# Designing a minibinder against molybdenum cofactor guanylyltransferase

A loop proline, set between a leucine and a phenylalanine, marked the binding site on molybdenum cofactor guanylyltransferase from Armatimonadota. A 63-residue minibinder laid two helices across this loop and the neighbouring surface, reaching as far as the target's N-terminus.

Target sequence, possibly a single domain of the protein: MNERQAVVLTGGASRRMAADKANIEVRGVPMGLRIARELSAADWPVLVLGNQPLEGLPFQADAEQHQGPLAALREFAPEGKIVFVVSCDIPLFRSSVAEALSQSLLEADAAVPVIGGRPQYLCSAYRSTCFEVLRANPGLQRMEEWLGLLKPRWIDEARLRELGIDPDWARGANTPEQLRALLEKADATQDLG

Starting binder sequence: SREEQIRQKKIKLDILVKQIDGHGAKIQDPAVSEKEKAEARAETKIKIKEYFKTLRELKALLA

All structures and outcomes described here were computed predictions, not measurements. Each variant carried one edit to the binder and was compared with the parent sequence, meaning the best design up to that point.

## Helix 2 at the target's N-terminus and glutamates

The first edit was Arg56Met, in helix 2, where the arginine had rested against the target's Met1 and Asn2. With it in place, the target was predicted to be engaged about as well as by the parent sequence. Methionine kept the contact with Asn2 and lost the one with Met1, which suggested that a positive charge was not needed here. The edit was not carried forward.

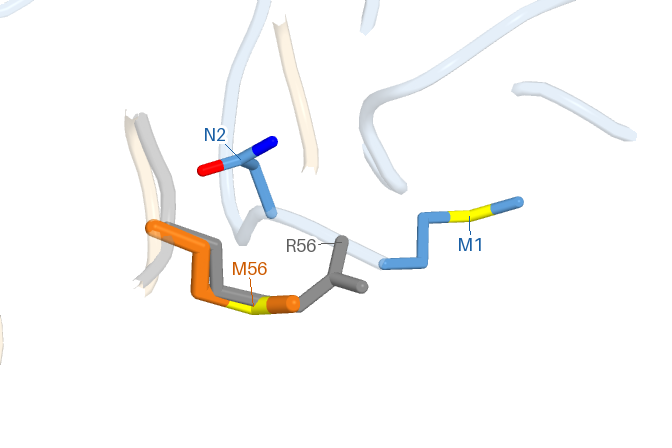
Arg56Met, with the old side chain in gray, the new one in orange and the target's Met1 and Asn2 in blue. The close-ups each come from a single predicted structure, whose polar contacts are dashed; some don't hold up in repeat predictions, and the text doesn't count them.

Arg56Lys replaced the same arginine, beside the target's Met1 and Asn2, with another long, positively charged residue. With lysine installed, the model gave a roughly equivalent binder. Like methionine, it lay against Asn2 alone, so the contact with Met1 appeared dispensable. The parent sequence kept Arg56.

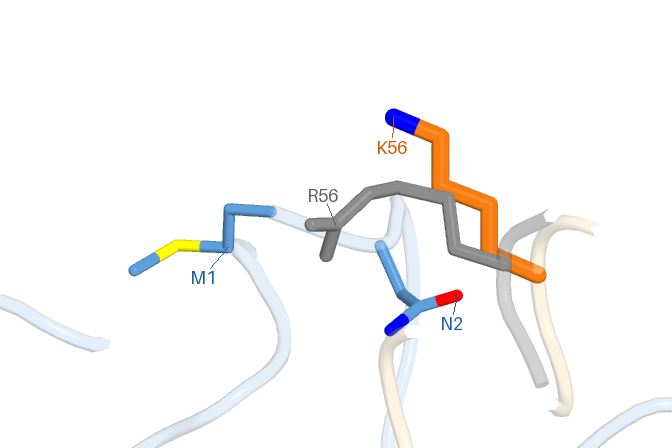
Arg56Lys beside the target's Met1 and Asn2.

Lys45Asn changed a helix 2 lysine that had formed a salt bridge with the target's Glu75. Per the model, binding moved neither up nor down. The shorter asparagine only grazed the target's Gln60, and the binder's Thr44 lost its packing against that residue. Meanwhile the binder's Lys49 gained a salt bridge with the target's Glu79, so one ion pair may have made up for the other. The edit was set aside.

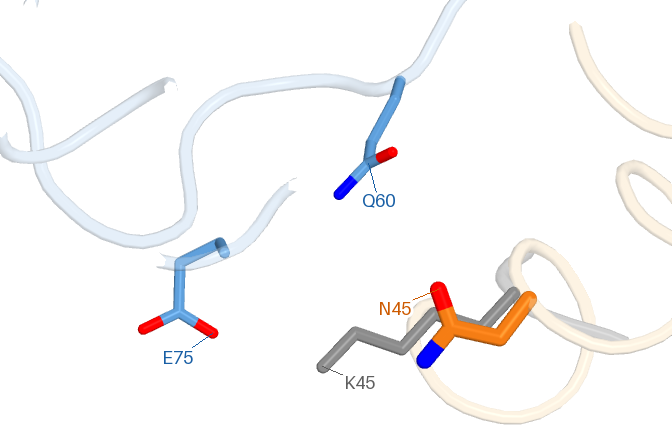
Lys45Asn with the target's Gln60 and Glu75.

In the parent sequence, Lys49 only brushed the target's Glu79. Given the edit Lys49Asn, the binder was expected to bind the target as before. Asparagine made a hydrogen bond to Glu79, but an exposed hydrogen bond competes with water, which may explain why it brought no clear advantage. Lys49 stayed.

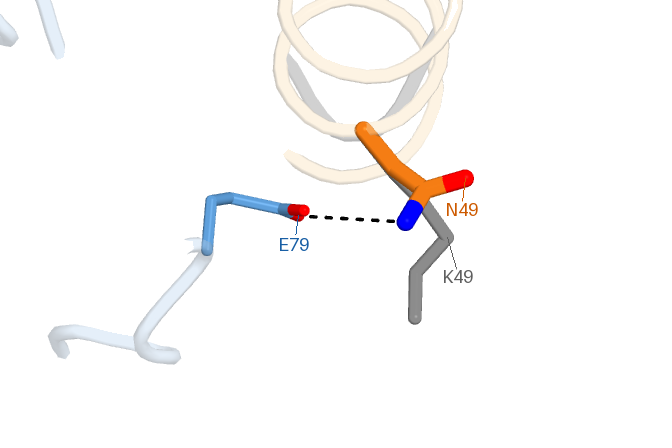
Lys49Asn next to the target's Glu79.

## The target's loop from Pro58 to Ala61, and the binder's own loop

Ile27Val shortened a helix 1 side chain that had packed against the target's Ala61. With valine in place, the modelled binder engaged the target as well as the parent sequence did. Valine still reached Ala61, so the extra carbon of isoleucine seemed to add little. The edit was not kept.

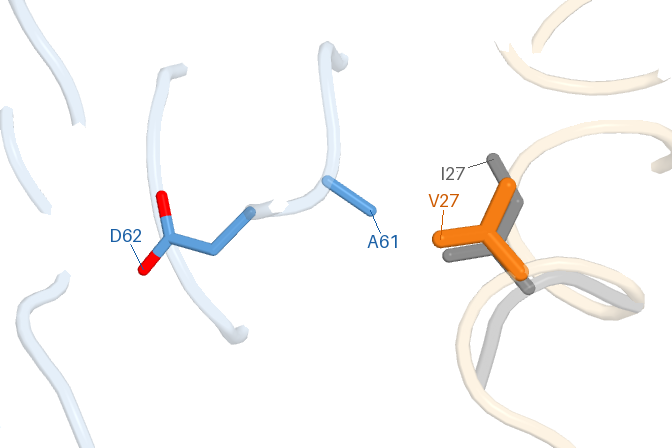
Ile27Val with the target's Ala61 and Asp62.

Gln28Ile altered the next residue along helix 1. The glutamine had hydrogen bonded to the backbone of the target's Asn51 and leaned on its Phe59 and Ala61. With isoleucine installed, the prediction was a superior binder, and this variant became the parent sequence.

The contacts did not explain the gain, since Ile28 made only glancing contact with the target's Asn51, Ala61 and Gln65. One possibility was that a nonpolar side chain cost less than an amide to shield from water at this spot.

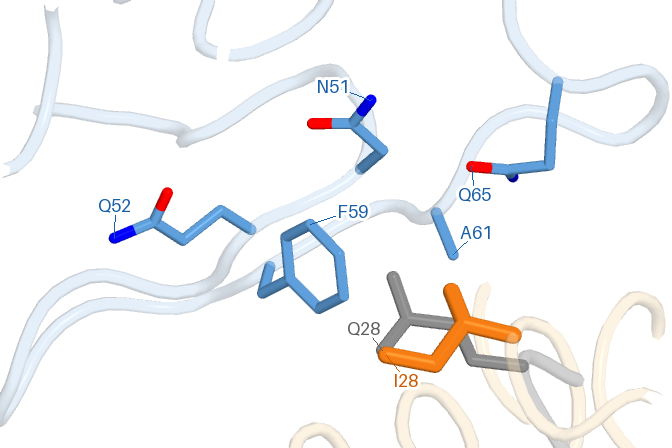
Gln28Ile among the target's Asn51, Gln52, Phe59, Ala61 and Gln65.

Tyr51Trp enlarged the helix 2 aromatic residue that sat on the target's Pro58. Computed binding moved upward relative to the parent sequence, and the edit was carried forward. Tryptophan also sat on Pro58. Elsewhere, the binder's Lys49 came to rest against the target's Glu79, and its Arg56 gained a hydrogen bond to the target's Asn2. Aromatic rings generally pair well with proline, but the gain could have come from these nearby adjustments as much as from the broader ring.

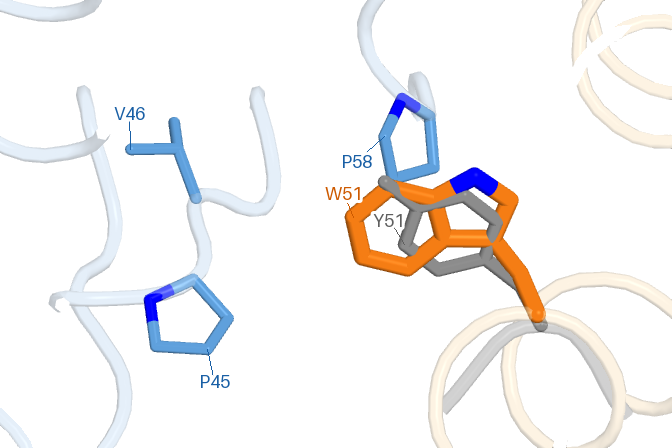
Tyr51Trp with the target's Pro45, Val46 and Pro58.

Val32Ala fell in the loop between the binder's helices, where valine had no lasting contact with the target. The edited binder was predicted to bind as before. Alanine had no lasting contact either, as expected for a position outside the interface, and the parent sequence was left unchanged.

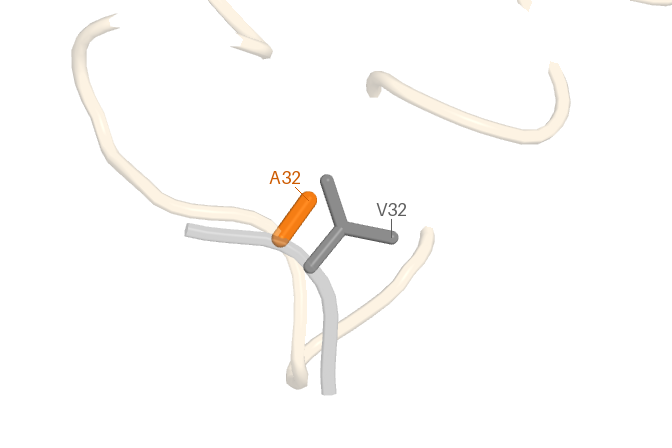
Val32Ala, with no target residue near enough to be drawn.

Ile27Val was then tried on the parent sequence that carried Ile28 and Trp51, in which Ile27 still lay against the target's Ala61. In the model, this variant engaged the target about as well as its parent. Valine again held the Ala61 contact, suggesting that either branched side chain served, whether its neighbour was glutamine or isoleucine. Ile27 was retained.

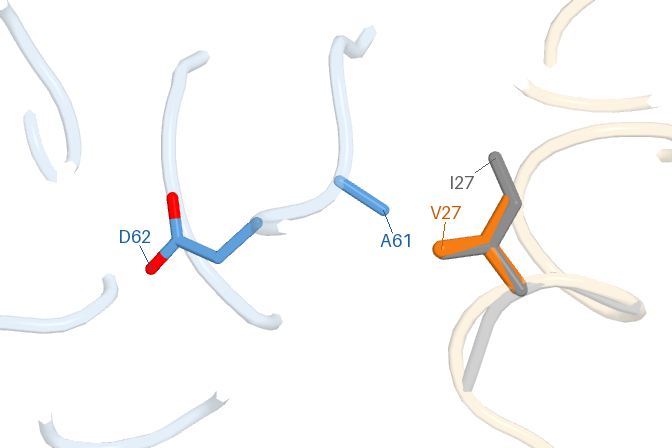
Ile27Val near the target's Ala61 and Asp62.

Ile20Leu moved the branch point of a helix 1 side chain that by then touched the target's Pro58 and Phe59. With leucine installed, the design was modelled as a superior binder and became the parent sequence.

Leu20 packed against Pro58 alone, but the binder's Val17 now reached that proline too, and its Ile28 settled against the target's Asn51. The binder's Lys49 lost its packing on the target's Glu79. Leucine suits a helix better than isoleucine does, and its shape may have let helix 1 seat more snugly along the target.

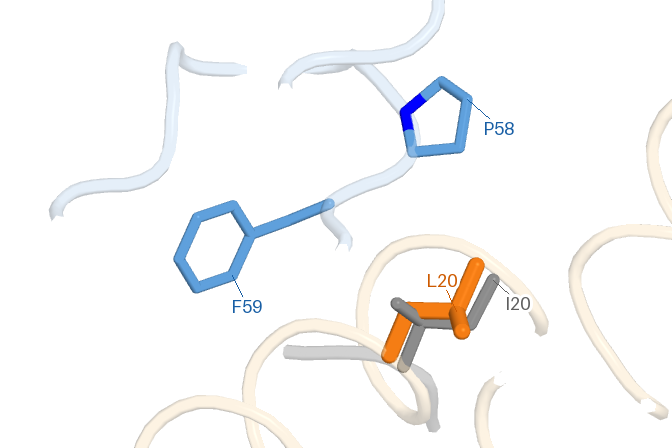
Ile20Leu beside the target's Pro58 and Phe59.

Gly24Met put a long side chain on helix 1 where glycine had just skimmed the target's Phe59 and Ala61. Per the model, binding moved sharply downward, and the edit was discarded. The variant could not be placed on the target with confidence, so there were no new contacts to interpret. The likely reason was crowding, with the helix passing too close to the target's loop to leave room for methionine.

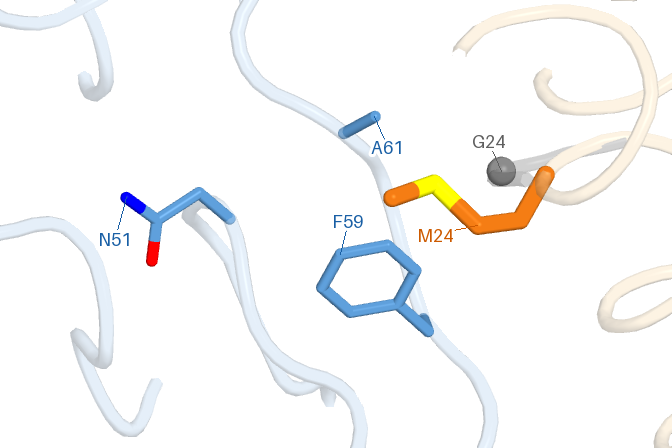
Gly24Met with the target's Asn51, Phe59 and Ala61.

## Around the target's Pro45 and Asn51

Leu55Tyr replaced a helix 2 leucine that had rested on the target's Pro45. The resulting binder was expected to bind about as readily as before. Tyrosine kept that contact, and the binder's Trp51 also reached Pro45. The site apparently had room for a ring, although covering the proline further brought no clear benefit. The parent sequence kept Leu55.

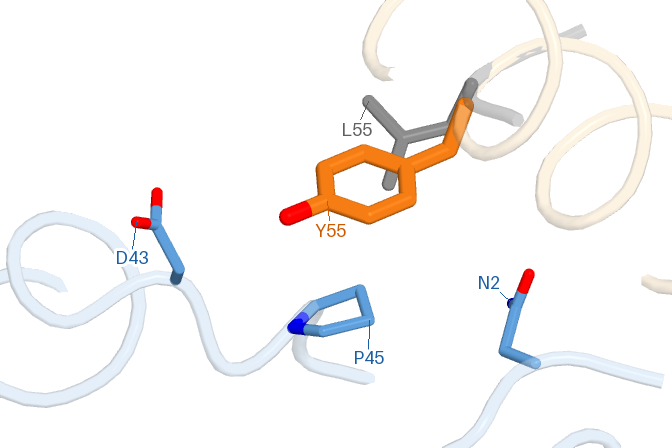
Leu55Tyr with the target's Asn2, Asp43 and Pro45.

Ile28Ser placed a small polar residue where isoleucine now packed against the target's Asn51, Phe59 and Ala61. With serine in place, the target was predicted to be engaged far worse than by the parent sequence, so Ile28 stayed. Serine made only faint contact with the target's Ala61 and Gln65. It was probably too short to cover a patch that both glutamine and isoleucine could reach, and of the three residues, isoleucine alone combined bulk with a nonpolar surface.

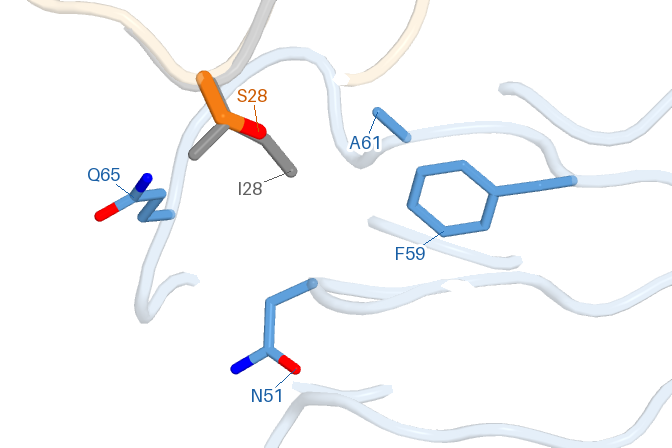
Ile28Ser among the target's Asn51, Phe59, Ala61 and Gln65.

## The target's acidic residues Glu79 and Asp43

Lys49Gly removed a helix 2 side chain that, in this comparison, formed a salt bridge with the target's Glu79. With glycine installed, the model gave an inferior binder, and the edit was dropped. Gly49 scarcely reached Glu79. Asparagine had been tolerated here in an earlier parent, so the cost may have come from losing any polar partner for the glutamate, from glycine's tendency to loosen a helix, or from both.

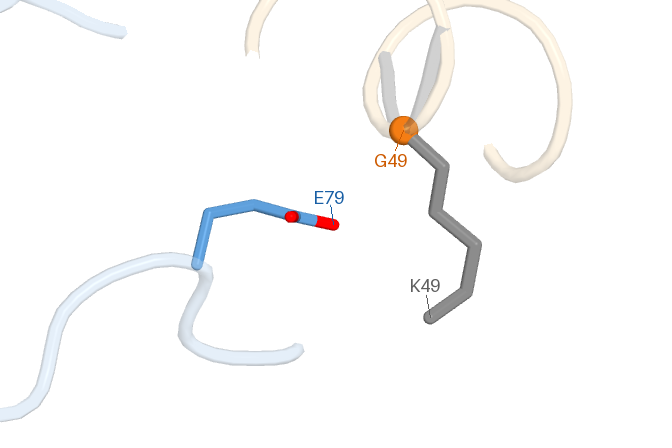
Lys49Gly next to the target's Glu79.

Lys59Ala trimmed a lysine near the end of helix 2 that had been paired with the target's Asp43 in a salt bridge. Predicted binding moved steeply downward relative to the parent sequence. Alanine had no persistent contact with the target. Because alanine is well suited to helices, the lost ion pair was the likelier cause, and it may have anchored this end of the binder. Lys59 was kept.

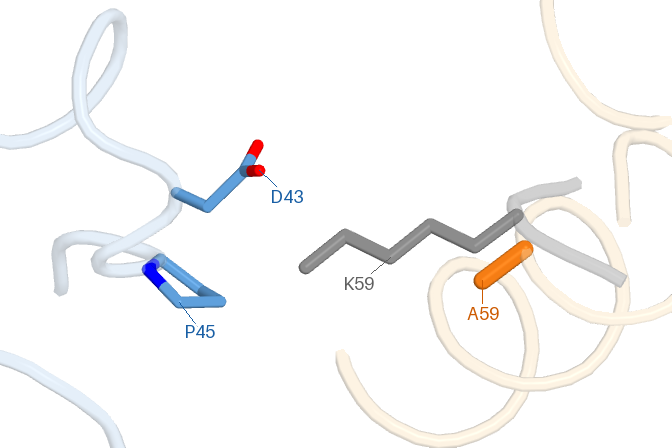
Lys59Ala with the target's Asp43 and Pro45.

## Helix 2 over the target's Pro58 and Asn2

Trp51Tyr restored the starting residue where tryptophan lay on the target's Pro58. The binder was now predicted to bind much as its parent did, and Trp51 remained. Tyrosine held the same contact, the binder's Phe52 joined it on Pro58, and the binder's Arg56 lost its hydrogen bond to the target's Asn2. Tryptophan's earlier advantage therefore seemed to depend on context. Leu20 had since arrived on the same proline and may have made the choice of ring less important.

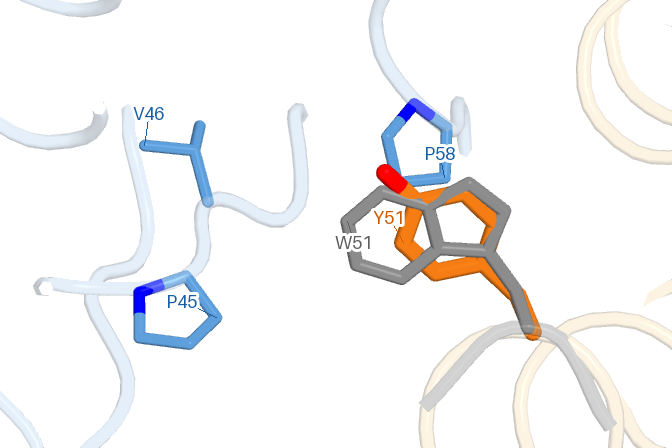
Trp51Tyr with the target's Pro45, Val46 and Pro58.

Arg56Trp put a large aromatic residue in place of the arginine, which both packed against the target's Asn2 and hydrogen bonded to it. With this edit in place, the modelled target was engaged as well as by the parent sequence. Tryptophan kept the packing without the hydrogen bond, again suggesting that side chains of quite different chemistry could cover Asn2. The edit was not adopted.

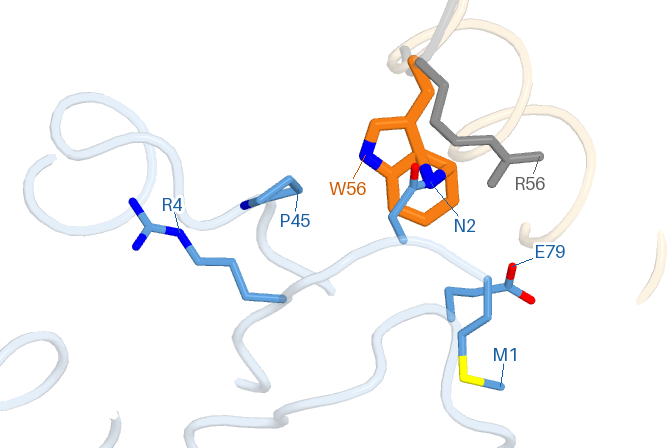
Arg56Trp with the target's Met1, Asn2, Arg4, Pro45 and Glu79.

Arg56Thr exchanged that arginine, with its packing and hydrogen bond to the target's Asn2, for a short, branched residue. With threonine installed, the prediction was a far inferior binder, and Arg56 stayed. Threonine still hydrogen bonded to Asn2 but no longer packed against it. Methionine, lysine and tryptophan had all kept that packing and been tolerated, so reach and bulk appeared to matter more than the hydrogen bond. Threonine's modest fit to helices may have added to the loss.

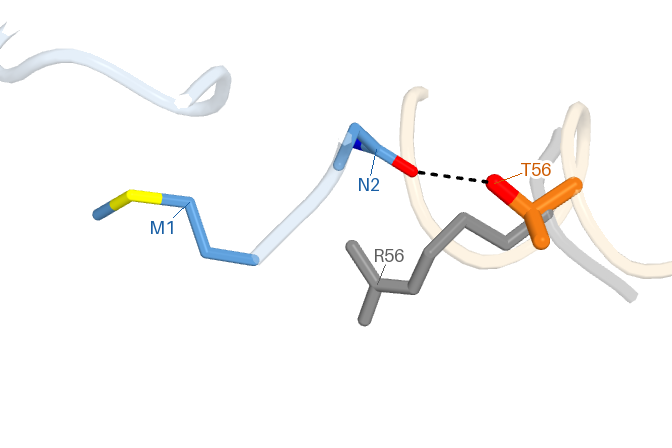
Arg56Thr beside the target's Met1 and Asn2.

## The whole interface

The best design carried Ile20Leu, Gln28Ile and Tyr51Trp. It was predicted to bind far better than the starting design, and its interface was modelled with confidence.

Final binder sequence: SREEQIRQKKIKLDILVKQLDGHGAKIIDPAVSEKEKAEARAETKIKIKEWFKTLRELKALLA

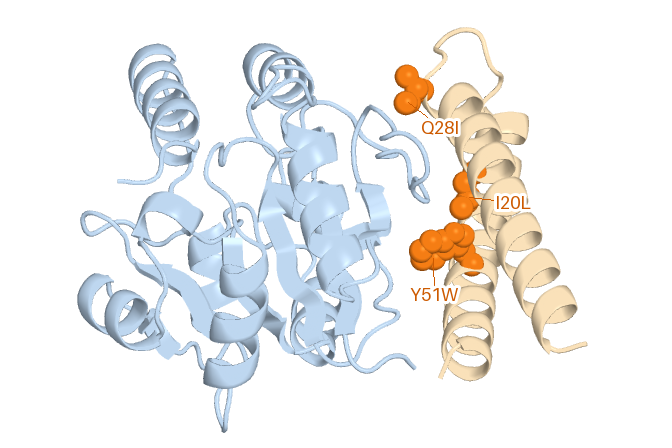
The final complex, with the target in pale blue, the binder in pale orange and the side chains that differ from the start as orange spheres.

On the binder's helix 1, the predictions favored a nonpolar face along the target's loop from Gly56 to Ala61. Val17 and Leu20 covered the target's Pro58, with leucine preferred to isoleucine at position 20. Position 27 took isoleucine or valine, and position 28 did best with isoleucine against the target's Asn51, Phe59 and Ala61.

On helix 2, the predictions favored an aromatic ring at position 51 over the target's Pro58, leucine or tyrosine at 55 over its Pro45, and a long or bulky side chain at 56 against its Asn2. They also favored lysine at 59 opposite the target's Asp43 and a polar or positive residue at 49 opposite its Glu79. The binder's Ile48 and Phe52 both lay on the target's Leu47 but were never edited, so their importance went untested.

The changes to avoid, according to the predictions, were a long side chain such as methionine at binder position 24, a short polar one at 28 or 56, glycine at 49 and loss of the salt bridge at 59.